A tryptophan, set among helices rich in hydrophobic residues and lysines, marks this antibody site on COP9 signalosome complex subunit 3 (csn3) of Dictyostelium discoideum. Every structure and binding outcome here is a computed prediction, not a measurement.

Target sequence: AFKKYKKAIEAFKFVITAPASALSAITVEAYKKYLIVYLIQFGSVQHFPKCTPAVVQRNIKSHCKPYTEFVQSFSNGNINDIMNKASSGAEFFQKDSNWGLVKLSIKSTYRRNIKKLTQTFMTLSINDIAEKVSLPKAKAEQFVLKMIEEGEIFATINQKDGMVTFDECFE

Starting antibody Fv, numbered sequentially along each chain: VH: EVQLVQSGAEVKKPGESLKISCKGSGYSFTDYWLGWVRQMPGKGLDWIGIIYPGDSDTRYSPSFQGQVTMSVDKSITTAYLQWNSLKASDTAMYYCARLGFFDYGAFDIWGQGTLVTVSS VL: DIQMTQSPSSLSASVGDRVTITCRASQGISSYLAWYQQKPEKAPKSLIYAASSLQSGVPSRFSGSGSGTDFTLTISSLQPEDFATYYCQQYNSYPLTFGQGTKLEIK

Predicted complex (target, then binder):
């Protein structure tokens, strides 16, 4: 499900960059989803696709304020700021039926932060990982197990002491 | 308005089956964990489990594993707690409750409770 | 399993008093602790999450503190409507576990 965002991004870009003399509701909806899905896929913010019409660039931000504020919070990398912006915009995201995407973007940030730990440390306990990424132990363990199952990280969990050893994968 | 509305009180005999319900409204039902909590008469709160309606991922307390079944029907935004064979010791108030936005916060919205009485 | 132990089991206090209820976890739970208020015949109501963060709509006389294993709920100036049973709950580890409750009676 999460692995097909590149195709979705191209579809949203097609709608956003279409020639236009005025801002349409379809363009506004595509831009909202574009911002969040781009963040999920790449972990960074790109406000406008190349060749976005000037009328769109000039007018669209006032229609998407909760979304632009939310994605901008990722520039600082502070998970607490991200969570605060998600919470403050929650009503708008829910009315747009985009709340699930917002939660996915937050989950993808936790996964990226955990992956960065595997590149810095040879071993960490689940407690250490949880503390470093600001999650309850139960949720951190769930992320680590799922990331191992999906091949996103290569690690062994010692069930007896809760230590995670990060393995190298030469493939 | 965010609400969890539970089915009405039940009076049952030991050995009977029962399925009680919790309907969520005013929020994106599939995007929040929903939990069940038991309170025996005059006692404290016991966590039964949580279920994620989006994919039906479940976590049961060991004390309740195999004793009850949690399920959801996403099309009507309703969660269920089900017994195949009730015991007198199942007499309690049962609450459904939504886990907060962060998936790891407090239960922020509670249903009104369903009183289940099991007696011969 | 992480056992949550509340102290005291019950207490009586007068309107205007400062009331403190404690909660101890059998293992470290960082700050992943919630407090609930339950009035007779009512569903619990969330007061505090993350040990010290007040839920929306909760009066400022309620406060929480602590991390690790020792946590405190404080009511700075007790009001008549604060008669209730209070529960702590950890959400660091599964299974989620509640304290046994503290019954607060108003003199």
């Amino acid at each position: 499900a999460f692995k097909k965002y590149k195709k979705a991004i191209e579809a949203f870009k097609f709608v956003i960059t279409a020639p236009a003399s005025a801002l349409s509701a379809i363009t506004v909806e595509a831009y909202k989803k574009y911002l969040i899905v781009y963040l999920i896929q790449f972990g960074s913010v790109q406000h406008f696709p190349k060749c976005t019409p000037a009328v769109v660039q000039r007018n669209i931000k006032s229609h998407c304020k909760p979304y632009t504020e939310f994605v901008q919070s990722f520039s600082n990398g502070n998970i607490n700021d991200i969570m605060n912006k998600a919470s403050s915009g929650a009503e708008f995201f829910q009315k747009d039926s985009n709340w699930g995407l917002v939660k996915l973007s937050i989950k993808s940030t936790y996964r990226r932060n955990i992956k960065k730990l595997t590149q810095t440390f040879m071993t960490l306990s689940i407690n250490d990982i949880a503390e470093k990424v600001s999650l309850p132990k139960a949720k951190a363990e769930q992320f680590v197990l799922k990331m191992i199952e999906e091949g996103e990280i290569f690690a062994t969990i010692n069930q007896k002491d809760g230590m995670v050893t990060f393995d190298e994968c030469f493939e | 308005e965010v609400q969890l509305v539970q089915s009405g009180a039940e009076v049952k005999k030991p050995g009977e089956s029962l399925k009680i319900s919790c309907k969520g409204s005013g929020y994106s039902f599939t995007d929040y964990w929903l939990g069940w909590v038991r309170q025996m008469p005059g006692k404290g709160l016991d966590w039964i489990g949580i279920i994620y309606p989006g994919d039906s991922d479940t976590r049961y307390s060991p004390s309740f594993q195999g004793q009850v079944t949690m399920s959801v029907d996403k099309s009507i935004t309703t969660a269920y707690l089900q017994w195949n064979s009730l015991k007198a010791s199942d007499t309690a108030m049962y609450y459904c409750a939504r886990l907060g936005f962060f998936d790891y916060g407090a239960f922020d919205i509670w249903g009104q409770g369903t009183l289940v009485t099991v007696s011969s | 399993d992480i056992q949550m132990t509340q102290s005291p089991s019950s207490l009586s206090a007068s309107v205007g008093d400062r009331v403190t209820i404690t909660c101890r976890a059998s293992q470290g739970i960082s700050s992943y602790l919630a407090w609930y208020q339950q009035k007779p015949e009512k569903a619990p109501k969330s007061l505090i999450y993350a040990a010290s963060s007040l839920q929306s709509g909760v009066p400022s006389r309620f406060s929480g503190s602590g991390s690790g294993t020792d946590f405190t709920l404080t009511i700075s100036s007790l009001q008549p409507e604060d008669f209730a049973t209070y529960y702590c709950q950890q959400y660091n580890s599964y299974p989620l576990t509640f304290g046994q409750g503290t019954k607060l009676e108003i003199k």

In this first baseline, heavy Asp31, Tyr32 and Phe101 gather around the tryptophan, target Trp99. Heavy Asp103 pairs with target Lys103, while heavy Tyr104 and the light chain meet the target between Leu135 and Ala138.

The first variant is heavy Gly100Asp/Phe102Trp. The glycine has no stable contact, and the phenylalanine rests on target Met83. Should these mutations be made, predicted recognition will continue essentially unaltered, so the baseline stands. The aspartate finds no partner and the tryptophan still lies against Met83, suggesting that the larger ring adds little.

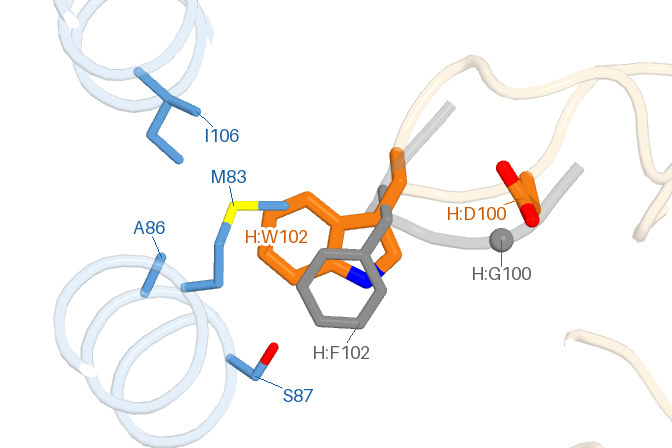
Heavy Gly100Asp/Phe102Trp, with old side chains gray, new ones orange, and target Met83, Ala86, Ser87 and Ile106 blue. In every panel, a dashed line is a polar contact in that particular model; the text follows the consensus of the predictions, so the two can differ.

Heavy Gly100Asp/Phe102Ile changes the same glycine and replaces the ring on target Met83 with a branched aliphatic group. If this pair is introduced, binding is predicted to be better, and the variant becomes the baseline. Isoleucine keeps the Met83 contact, and backbone-mediated hydrogen bonds appear from heavy Phe101, Asp103 and Tyr104 to target Lys103, Lys139 and Ser134, respectively. The heavy CDR3 loop may be better seated, although its Asp100 has no steady contact.

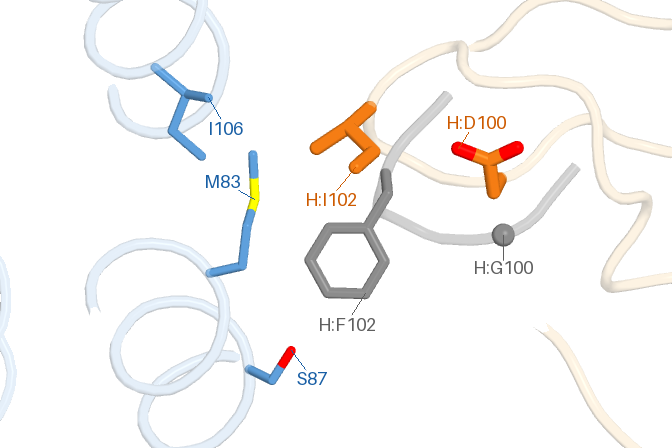
Heavy Gly100Asp/Phe102Ile beside target Met83, Ser87 and Ile106.

Heavy Ile102Phe/Gly105Ser replaces the isoleucine on target Met83 and a glycine with no lasting contact. In the model this variant probably loses affinity, and it is set aside. Phenylalanine reaches target Met83, Ala86 and Ile106, but heavy Asp103 and Tyr104 lose hydrogen bonds. The serine, which engages nothing on the target, may disfavor a loop shape that glycine allows.

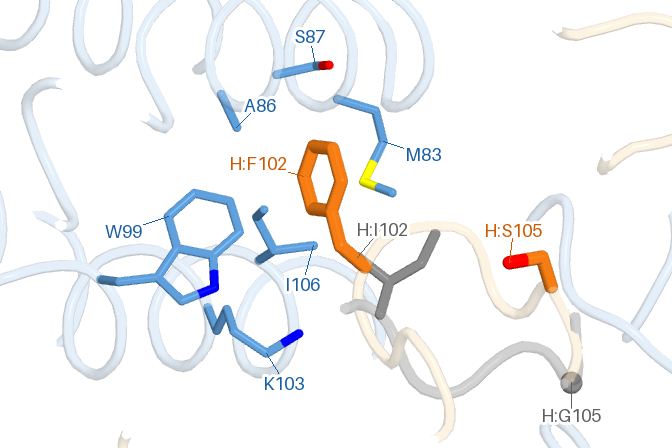
Heavy Ile102Phe/Gly105Ser with target Met83, Ala86, Trp99 and Ile106.

Heavy Ser28Arg/Ile102Phe makes the same exchange at target Met83 and alters a serine that has no steady partner. When it comes to this pair, computed binding gets slightly better, and both mutations enter the baseline. Phenylalanine covers target Ile106 as well as Met83, while arginine stays unengaged. The broader packing may explain the gain, and it casts suspicion on heavy Ser105 in the preceding variant.

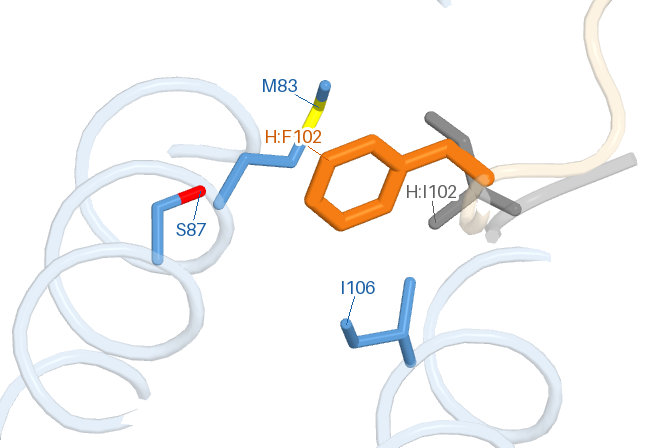
Heavy Ile102Phe near target Met83, Ser87 and Ile106.

Heavy Arg28Ser/Leu99Glu changes two residues that lack stable target contacts. The predicted effect on binding, judged against the baseline, is a large reduction, and the variant is dropped. No reliable bound arrangement emerges, so contacts cannot supply the reason. A charge in place of leucine may unsettle the base of heavy CDR3.

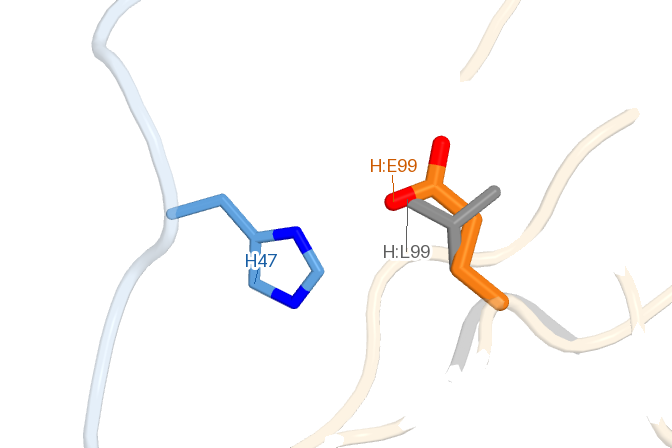
Heavy Leu99Glu and target His47, with the old binder superposed on the new pose.

Heavy Arg28Ser/Phe101Leu removes the unengaged arginine and a ring lying against target Trp99, Val102 and Lys103. Should both be replaced, modelled recognition will remain much the same, leaving the baseline in place. Leucine contacts target Ala90 and Trp99 and preserves the backbone hydrogen bond to Lys103. An aromatic ring appears dispensable here.

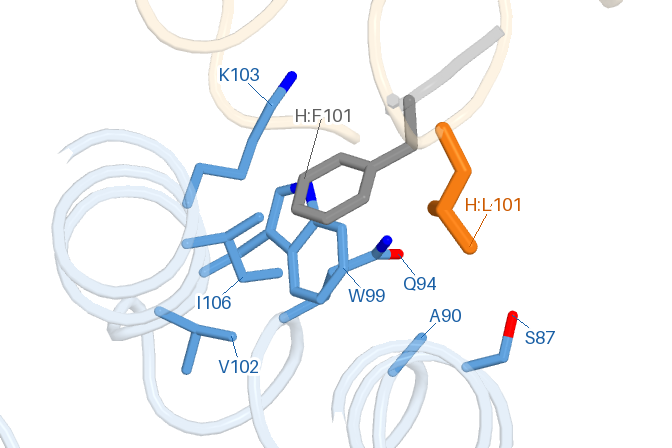
Heavy Phe101Leu among target Ala90, Trp99, Val102 and Lys103.

Heavy Phe101Met alone exchanges that same ring beside target Trp99 for a flexible thioether. If it is made, predicted binding is likely to be comparable, and phenylalanine stays. Methionine holds both the Trp99 contact and the backbone bond to target Lys103, which may be most of what this position needs.

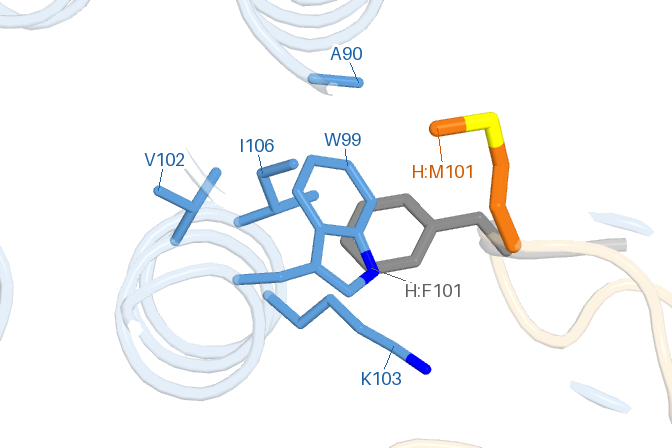
Heavy Phe101Met with target Ala90, Trp99, Val102 and Lys103.

Heavy Arg28Ser/Tyr104Trp pairs removal of the arginine with a change to the tyrosine that covers target Leu135 and Pro136 and hydrogen-bonds to Tyr110 and the Ser134 backbone. This variant roughly keeps its predicted affinity and is not adopted. Tryptophan gives up those bonds and sits against target Met83 and Pro136, where its broader surface perhaps compensates.

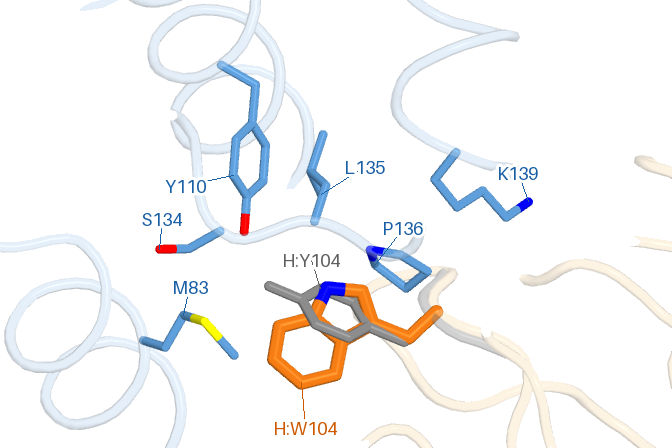
Heavy Tyr104Trp beside target Met83, Tyr110, Ser134 and Pro136.

Heavy Arg28Ser/Ile50Tyr again removes the arginine, along with an isoleucine that only grazes target Lys139. With these mutations, modelled binding gets slightly better, and the variant becomes the baseline. The serine brushes target Trp99, and the tyrosine hydrogen-bonds to Lys139 as light Tyr94 loses its own bond to that lysine. This trade of partners may be why the gain is small.

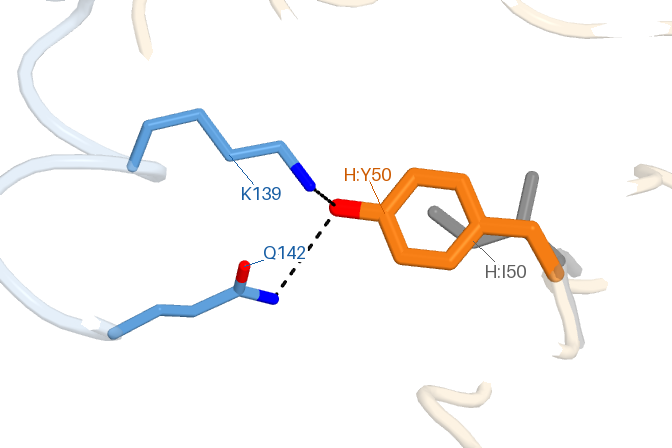
Heavy Ile50Tyr near target Lys139 and Gln142.

Heavy Tyr50Ile/Leu99Gln replaces the tyrosine bonded to target Lys139 and a leucine that now skims the same lysine. The computed effect on binding, relative to the baseline, is a large reduction, so neither mutation is kept. Glutamine bonds to Lys139, but heavy Asp31 loses its bond to target Gly100, and heavy Asp57 its salt bridge to target Lys146. Both polar replacements of heavy Leu99 accompany steep losses, suggesting a structural role, although neither is tested alone.

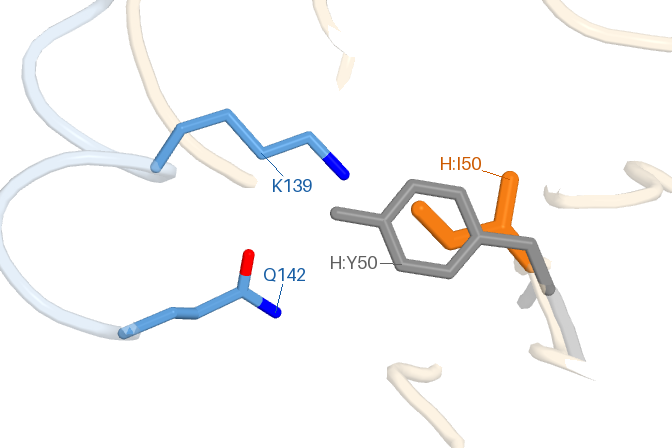
Heavy Tyr50Ile with target Lys139 and Gln142.

Heavy Tyr50Ile/Asp103Ser removes that tyrosine together with an aspartate that forms salt bridges to target Lys103 and Lys107 and a backbone bond to Lys139. Should these mutations be made, predicted recognition will deteriorate sharply, and the baseline holds. Serine makes only glancing contact with target Pro136, and isoleucine has no steady partner. The likeliest cause is the loss of a negative charge among three lysines.

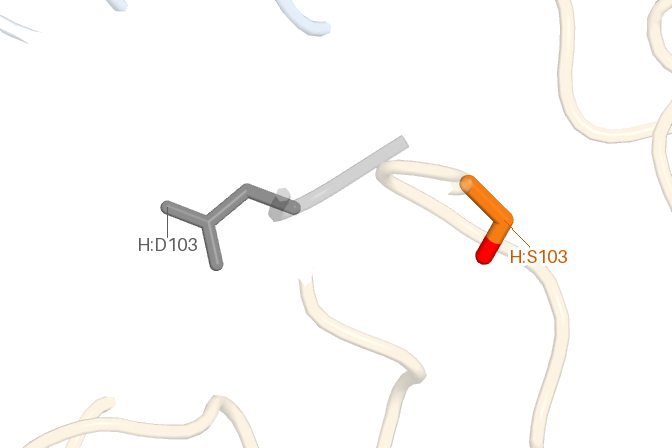
Heavy Asp103Ser, with the old binder superposed on the new pose.

Heavy Tyr50Ile/Ala106Tyr/Ile109Tyr takes the tyrosine away from target Lys139 and places tyrosines at two positions without stable contacts. If all three are made, binding is expected to be comparable, and the baseline is unchanged. None of the new residues steadily engages the target. Losing heavy Tyr50 is tolerated here, which points to its companion mutations as the main liabilities in the two preceding variants.

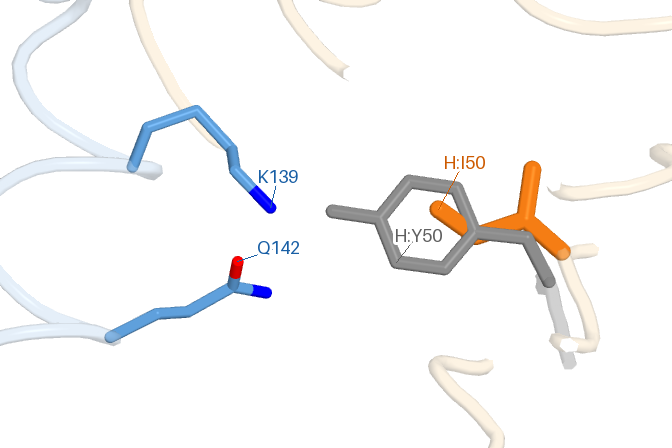
Heavy Tyr50Ile beside target Lys139 and Gln142.

Heavy Phe101Arg with light Tyr91Leu replaces the ring on target Trp99, Val102 and Lys103, and a tyrosine that scarcely reaches target Pro136. This variant loses predicted affinity and is discarded. Arginine bonds to target Ser87 and lies along Ala90 and Trp99, but lacks the backbone bond to Lys103 that leucine and methionine preserve. Charge may suit this hydrophobic patch poorly, though light Leu91, still at the margin of target Pro136, could share responsibility.

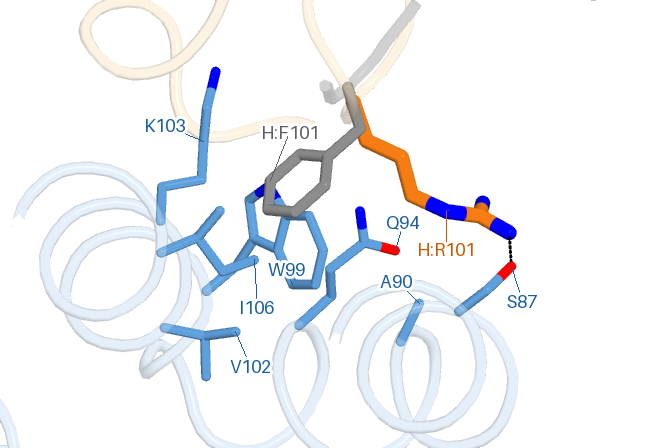
Heavy Phe101Arg among target Ser87, Ala90, Trp99 and Lys103.

Light Tyr32Phe removes the hydroxyl from a ring resting on target Leu135 and Pro136. When it comes to this mutation, predicted binding stays about where it was, and tyrosine is retained. Phenylalanine covers the same two residues while polar contacts shift elsewhere, so the ring seems to matter more than its hydroxyl.

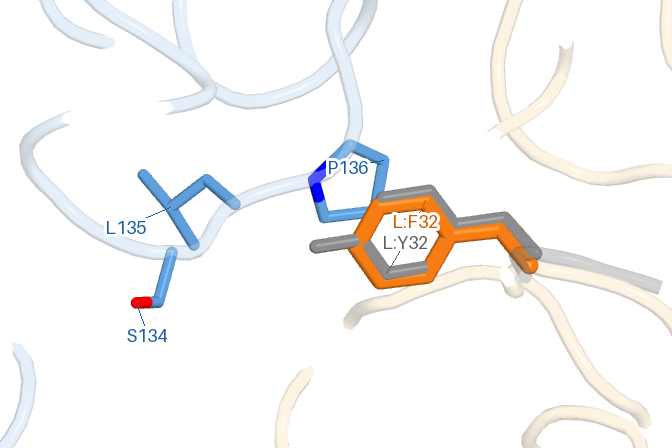
Light Tyr32Phe next to target Ser134, Leu135 and Pro136.

The best design overall is heavy Gly100Asp/Ile50Tyr: VH: EVQLVQSGAEVKKPGESLKISCKGSGYSFTDYWLGWVRQMPGKGLDWIGYIYPGDSDTRYSPSFQGQVTMSVDKSITTAYLQWNSLKASDTAMYYCARLDFFDYGAFDIWGQGTLVTVSS VL: DIQMTQSPSSLSASVGDRVTITCRASQGISSYLAWYQQKPEKAPKSLIYAASSLQSGVPSRFSGSGSGTDFTLTISSLQPEDFATYYCQQYNSYPLTFGQGTKLEIK

It is predicted to bind far better than the starting antibody, with a confidently modelled interface. Because heavy Tyr50 arrives with only a slight gain, heavy Asp100 may contribute substantially, perhaps by shaping the loop or complementing the site's positive charge. It is never tested alone, however, and no direct contact explains its role.

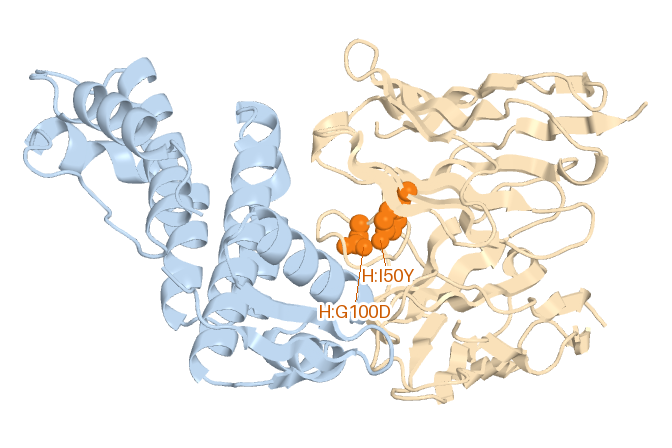
The final complex, with the target pale blue, the binder pale orange, and heavy Gly100Asp/Ile50Tyr as orange spheres.

Against this target, the predictions favor hydrophobic packing beside well-placed acids. Heavy position 101 suits phenylalanine, leucine or methionine against target Trp99, and heavy 102 suits phenylalanine or isoleucine against target Met83. Aromatic rings at heavy 104 and light 32 cover target Pro136, while heavy Asp31, heavy Tyr32 and light Asn92 supply surrounding hydrogen bonds. The target's lysines are best met by heavy Asp103 at Lys103 and Lys107, heavy Asp57 at Lys146 and, for a modest benefit, heavy Tyr50 at Lys139. Behind these contacts, the models favor keeping heavy Leu99, Asp100 and probably Gly105. They argue against a polar residue at heavy 99, loss of the acid at heavy 103 and, less certainly, a positive charge at heavy 101.